The binder covers a patch of peptide methionine sulfoxide reductase MsrA where helices and loops bring together a tryptophan, several tyrosines and aliphatic side chains, with a few charges among them. All structures and binding effects described here come from computational prediction, and none has been measured in the laboratory.

Target sequence: MSPASRTNTPGAGERPPGQHDASPHGPRRSRTVVLAAGCFWCLDSLARRLAGVTAVRSVYTGGTGPAEYIAVCNGTTGHAEAVEITYEPDTLPTEVLLDVFFSCHDPTSLNRQGYDVGTQYRSAMFYADRTEREEFAEAVARVQAAYDRPIVTTLEPLGRVFEAEPEHQGFHLRRPDVGYCRVIIDPKVSALRQRYAPWLRDGALV

Starting minibinder, 76 residues: QLSEEFFEKIRKILKKGKNLKFVFSFLVDNATTEELKEFLAELKSNKEKVMKELGVSPEQVARIVAIVEHVLAERQ

Backbone model:
Amino acid sequence: MSPASRTNTPGAGERPPGQHDASPHGPRRSRTVVLAAGCFWCLDSLARRLAGVTAVRSVYTGGTGPAEYIAVCNGTTGHAEAVEITYEPDTLPTEVLLDVFFSCHDPTSLNRQGYDVGTQYRSAMFYADRTEREEFAEAVARVQAAYDRPIVTTLEPLGRVFEAEPEHQGFHLRRPDVGYCRVIIDPKVSALRQRYAPWLRDGALV
Amino acid sequence: QLSEEFFEKIRKILKKGKNLKFVFSFLVDNATTEELKEFLAELKSNKEKVMKELGVSPEQVARIVAIVEHVLAERQ
Repeated sequence: MSPASRTNTPGAGERPPGQHDASPHGPRRSRTVVLAAGCFWCLDSLARRLAGVTAVRSVYTGGTGPAEYIAVCNGTTGHAEAVEITYEPDTLPTEVLLDVFFSCHDPTSLNRQGYDVGTQYRSAMFYADRTEREEFAEAVARVQAAYDRPIVTTLEPLGRVFEAEPEHQGFHLRRPDVGYCRVIIDPKVSALRQRYAPWLRDGALV
Repeated sequence: QLSEEFFEKIRKILKKGKNLKFVFSFLVDNATTEELKEFLAELKSNKEKVMKELGVSPEQVARIVAIVEHVLAERQ
């Protein structure tokens, strides 16, 4: 497994832009992206820790079969486990969010992430329009140099999004003592804190 | 020697349609190092028996072996 480049962290020494904005001028610009990086408990947890992220939903998307956990776990629905992330690009640049996405999983692992095997655990970016597709493609091209193998992350049109069951929302935050969380997710949180410190929210998680 | 209770818990996780990440969590949270070593030995020497007991394929056995080895390495 080839690591992502650890030395190419844009803005790592800067505070998020939100630190300078005390203005009462109404809502900041908001954007939503849908990304899949294996088990959605992982990216769900990481996203909630980023400054500028205002909402996180663990979801099923990209398939045609039943959008519920047991069916998706069987690998027969075509759905990915994905995370819908709503954020303020003026606080959290989209490029940084996408770098975090790639850093948290192996994007060269086809239809598998670690011990989670099946199309439901694929690396994928679900674009809402052609501009977003191009932006995602540019991100793949940008980070490819950090990997010895081709990135297999799929660029898929965003269709219907199905909210996953309540027990999956913020699962790591609610059940940090579960073995998968301690062994698989906690190291990813530690790596996030090490590499993306300027982009982490102060105080309570989303 | 592994207890029947040990196998029954894994079997219940798998039969409820839960995937191997819940087996992973069970092994981390509830299995002693001795139980993990015994389970690994069973997986390697009695593979067909374990497949029938747990209702898993050879590919799933290989994944369970990798999980057990990972958890054991974490404890060393």

Binder helix 2 sets K21 and F22 against target W41 and Y69, while its F24, S25, V28 and D29 follow the target helix from G179 to I184. Binder helix 5 lies along target Y115 and reaches V183. Each design modifies the best one so far, called the working design.

## Design 1: F24->K and E74->Y

With F24->K and E74->Y, predicted binding is far weaker. Binder F24 had rested against target Y115, V183 and I184, and binder E74 against V183, but the variant cannot be placed reliably. A charge in that hydrophobic patch is a plausible cause, although the two mutations are not separated.

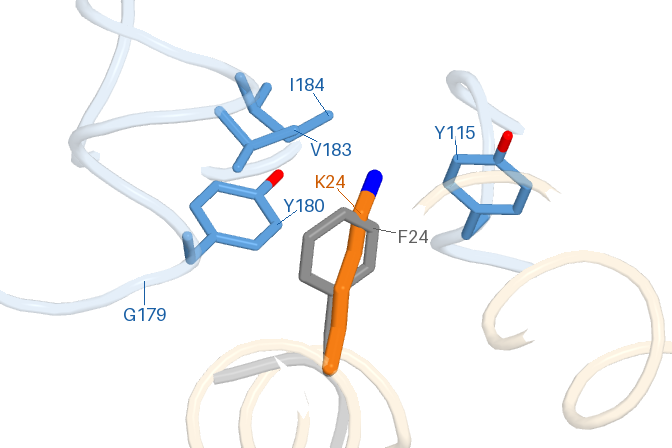
F24->K overlaid on the earlier pose near target Y115, V183 and I184, with the old side chain gray, the new one orange and target residues blue. Only one of the repeated predictions is pictured each time, with dashes for its possible hydrogen bonds; the discussion ignores those that don't recur across predictions.

## Design 2: K16->F and K21->R

The pair K16->F and K21->R ranks worse. Binder position 16 only grazes target I70 either way. Arginine at 21 keeps the lysine's contacts with target C39, W41 and Y180, its hydrogen bond to Y69 and its salt bridge to E81, while binder F24 gains contact with Y180. These contacts do not explain the loss.

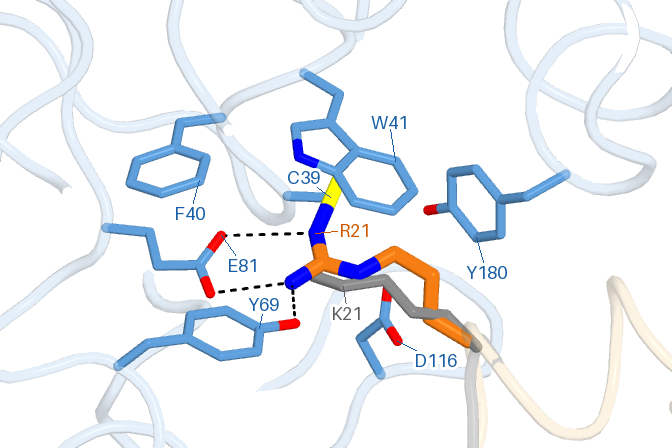
K21->R among target C39, W41, Y69, E81 and Y180.

## Design 3: K21->R

On its own, K21->R also gives a poorer predicted binder. The contacts at 21 and 24 match the previous design, so arginine carries a cost without any change at 16. Its larger, flat guanidinium group may fit this site less comfortably than lysine's compact amine.

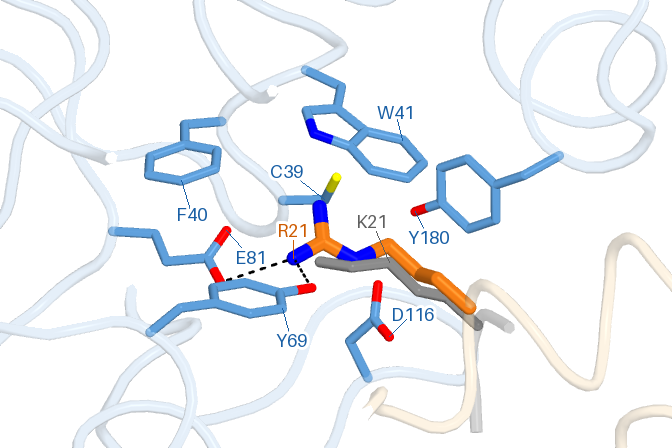
K21->R beside target C39, F40, W41, Y69 and E81.

## Design 4: F22->L and F24->L

Predicted affinity decreases with F22->L and F24->L. Binder L22 loses the ring's contacts with target W41 and Y69, whereas L24 keeps its predecessor's partners and adds target Y180. Binder N19 also switches its hydrogen bond from target Y121 to Y69. Lost aromatic packing at 22 is the likelier cause, though neither mutation is tested alone.

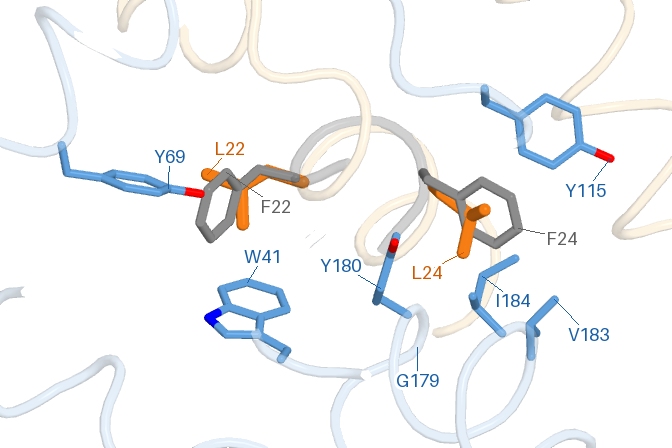
F22->L and F24->L with target W41, Y69, Y115, Y180 and V183.

## Design 5: N19->M and R63->E

Combining N19->M with R63->E comes out far behind in the prediction. Binder N19 had touched target C73 and hydrogen-bonded to Y121, while binder R63 lay against target V117 and bonded to the Y115 backbone. No dependable binding mode remains. Methionine lacks the polar amide and glutamate cannot donate to a backbone carbonyl, so either could be responsible.

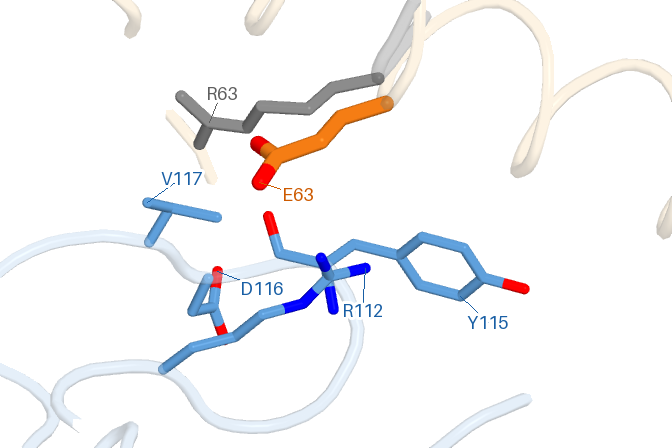
R63->E laid onto the earlier pose near target R112, Y115, D116 and V117.

## Design 6: K21->L and I67->W

K21->L with I67->W ranks far worse, and the binder's placement becomes uncertain. Leucine cannot reproduce the lysine's bonds to target Y69 and E81, and tryptophan may be too bulky where binder I67 met target Y115. Their shares of the loss are unknown.

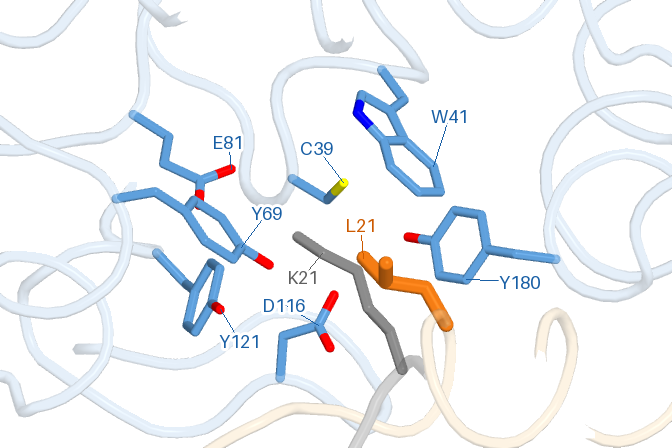
K21->L among target W41, Y69, E81 and Y180.

## Design 7: F24->M and E42->K

Predicted binding is stronger with F24->M and E42->K, and both mutations enter the working design. Binder M24 retains target Y115, V183 and I184 and adds Y180, suggesting that a flexible hydrophobic chain settles well here. Position 42, on binder helix 3, has no persistent target contact before or after. Still, methionine cannot take sole credit: the charge reversal may act indirectly, and the Y180 contact also appeared in designs that ranked worse.

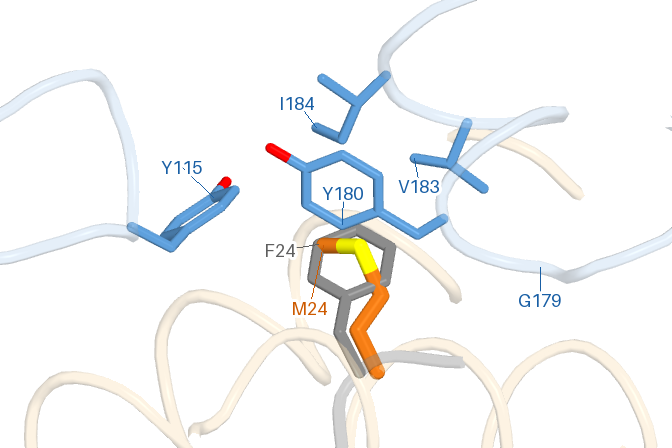
F24->M beside target Y115, Y180, V183 and I184.

## Design 8: K21->R

In the new working design, K21->R again decreases predicted affinity. Here the lysine contacts target C39, W41 and Y180 without a salt bridge to E81, while arginine keeps those contacts and makes the bridge. An added ion pair evidently does not guarantee a gain, and shape may matter more.

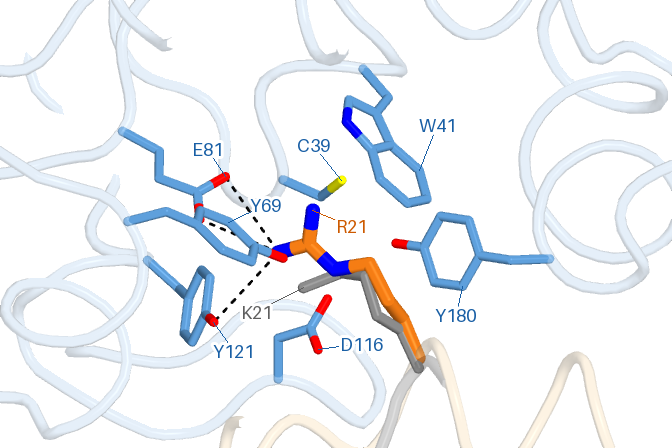
K21->R with target C39, W41, E81 and Y180.

## Design 9: K44->R

K44->R ranks about the same and is not kept. Neither side chain engages the target steadily from binder helix 3, and the charge is conserved. Binder N19 gains a hydrogen bond to target Y69, with no evident benefit.

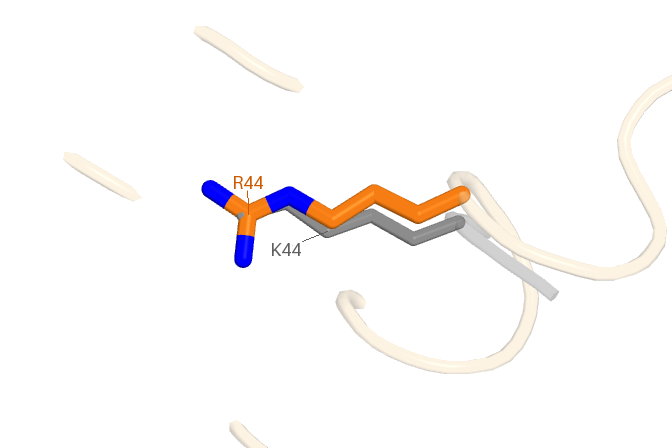
K44->R, with no target residue near enough to draw.

## Design 10: K16->F

K16->F alone weakens predicted binding. Both residues merely brush target I70, so the contacts offer no explanation. An exposed aromatic ring may suit binder helix 1 less well than a polar side chain.

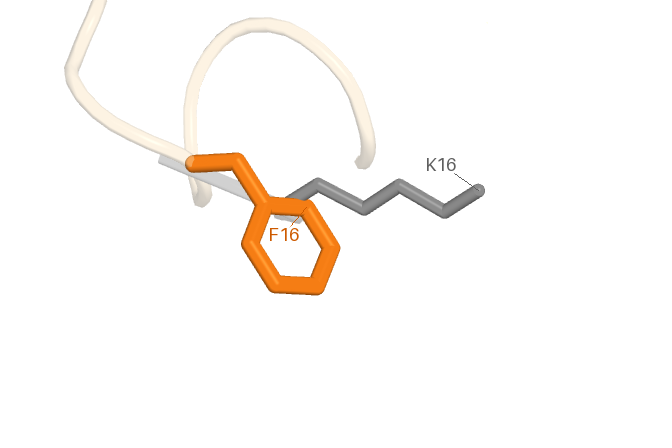
K16->F, with no target residue within drawing range.

## Design 11: K16->N

K16->N leaves predicted affinity essentially unchanged, and the working design keeps lysine. The marginal contact with target I70 persists. Taken with the phenylalanine result, this suggests that polarity matters more than positive charge at binder position 16.

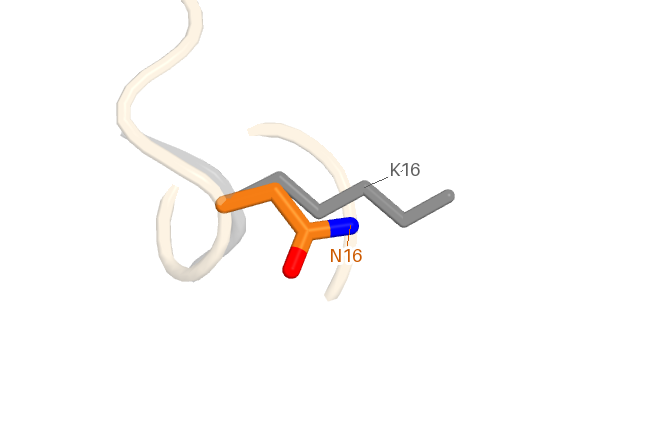
K16->N, with no target residue close enough to show.

## Design 12: D29->R

D29->R makes a far poorer predicted binder, with no well-defined placement. Binder D29 had accepted a hydrogen bond from the backbone of target G179, at the start of a helix, where negative charge is generally favorable. Arginine cannot accept that bond and may also repel target R182, the aspartate's salt-bridge partner in the starting design.

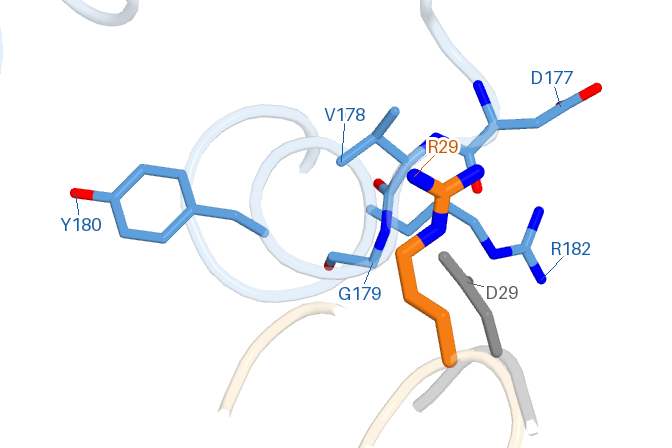
D29->R superimposed on the earlier pose near target D177, G179 and R182.

## Design 13: I10->V and K21->R

Predicted affinity decreases sharply with I10->V and K21->R. Arginine again adds the salt bridge to target E81, and binder N19 gains a hydrogen bond to target Y69. Binder position 10 makes no lasting target contact in either form. The loss exceeds that for arginine alone, so the smaller valine may loosen the binder's own packing.

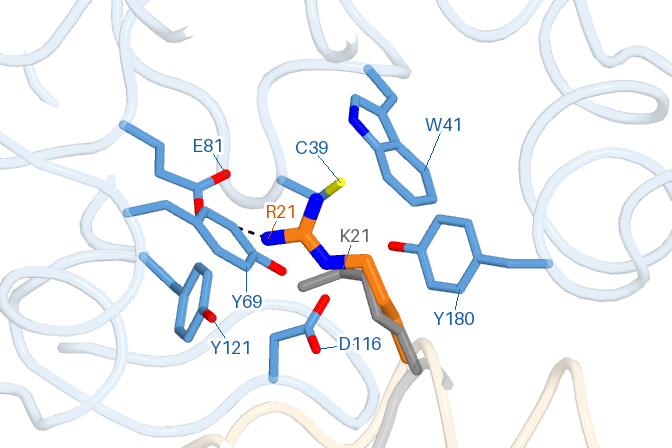
K21->R surrounded by target W41, Y69, E81 and Y180.

## Design 14: E74->L

E74->L comes out ahead in the prediction and is carried forward. Where glutamate only skimmed target V183, leucine sits against it, plausibly a better match for a nonpolar surface. Binder N19 meanwhile trades its hydrogen bond to target Y121 for one to Y69.

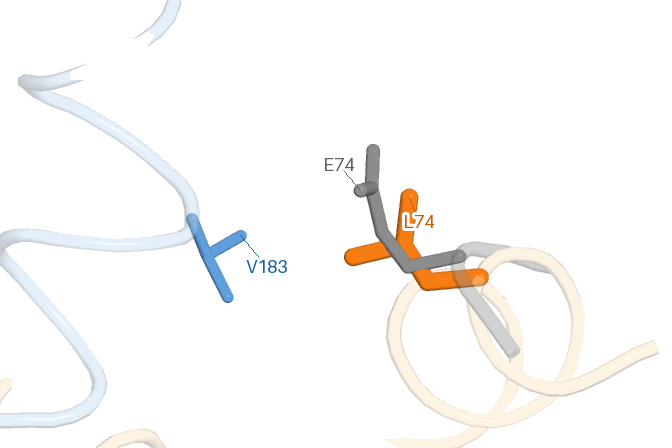
E74->L next to target V183.

## Design 15: G17->Y

G17->Y increases predicted affinity and joins the working design. The glycine, in a binder loop, hardly reached target N74, whereas tyrosine lies against target Y69 and I70. Binder K21 also regains its salt bridge to target E81 and loses a hydrogen bond to Y121. The ring probably helps by covering surface that glycine left open.

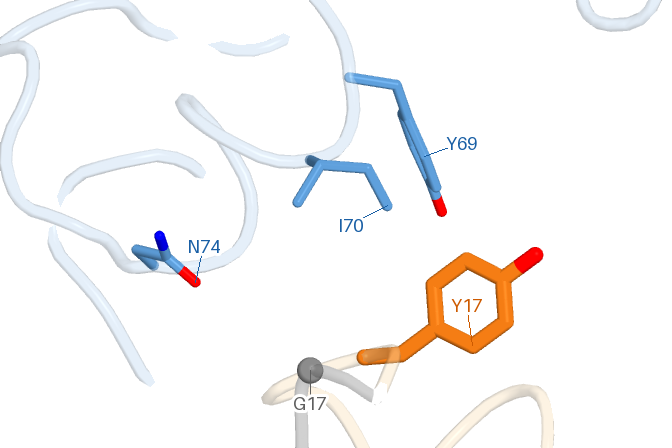
G17->Y beside target Y69, I70 and N74.

## The resulting binder

Design 15 is the best overall. It carries G17->Y, F24->M, E42->K and E74->L, ranks far better than the start, and has a confidently predicted interface.

Final sequence: QLSEEFFEKIRKILKKYKNLKFVMSFLVDNATTEELKEFLAKLKSNKEKVMKELGVSPEQVARIVAIVEHVLALRQ

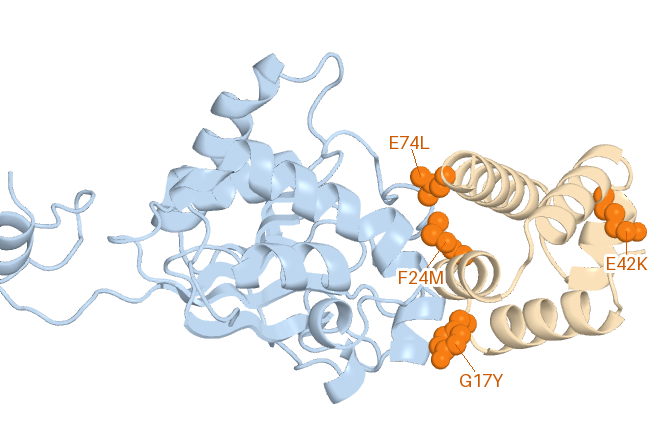
The whole final complex, with the target pale blue, the binder pale orange and side chains that differ from the start as orange spheres.

On binder helix 2, the predictions favor lysine at 21, reaching among target W41, Y69 and Y180 toward E81, and aspartate at 29, facing the target's G179 backbone and R182. Paired mutations also point, less firmly, to an aromatic ring at 22 and a hydrophobic residue such as methionine at 24. On helix 5, binder R63, A66, I67 and H70 gather around target Y115, though none is tested alone. At the margins, the predictions favor tyrosine at 17 over target Y69 and I70, and leucine at 74 against target V183.

They argue against arginine at binder positions 21 and 29 and against phenylalanine at 16. Lysine at 24, glutamate at 63 and tryptophan at 67 also deserve caution, each having been part of a pair with far weaker predicted binding.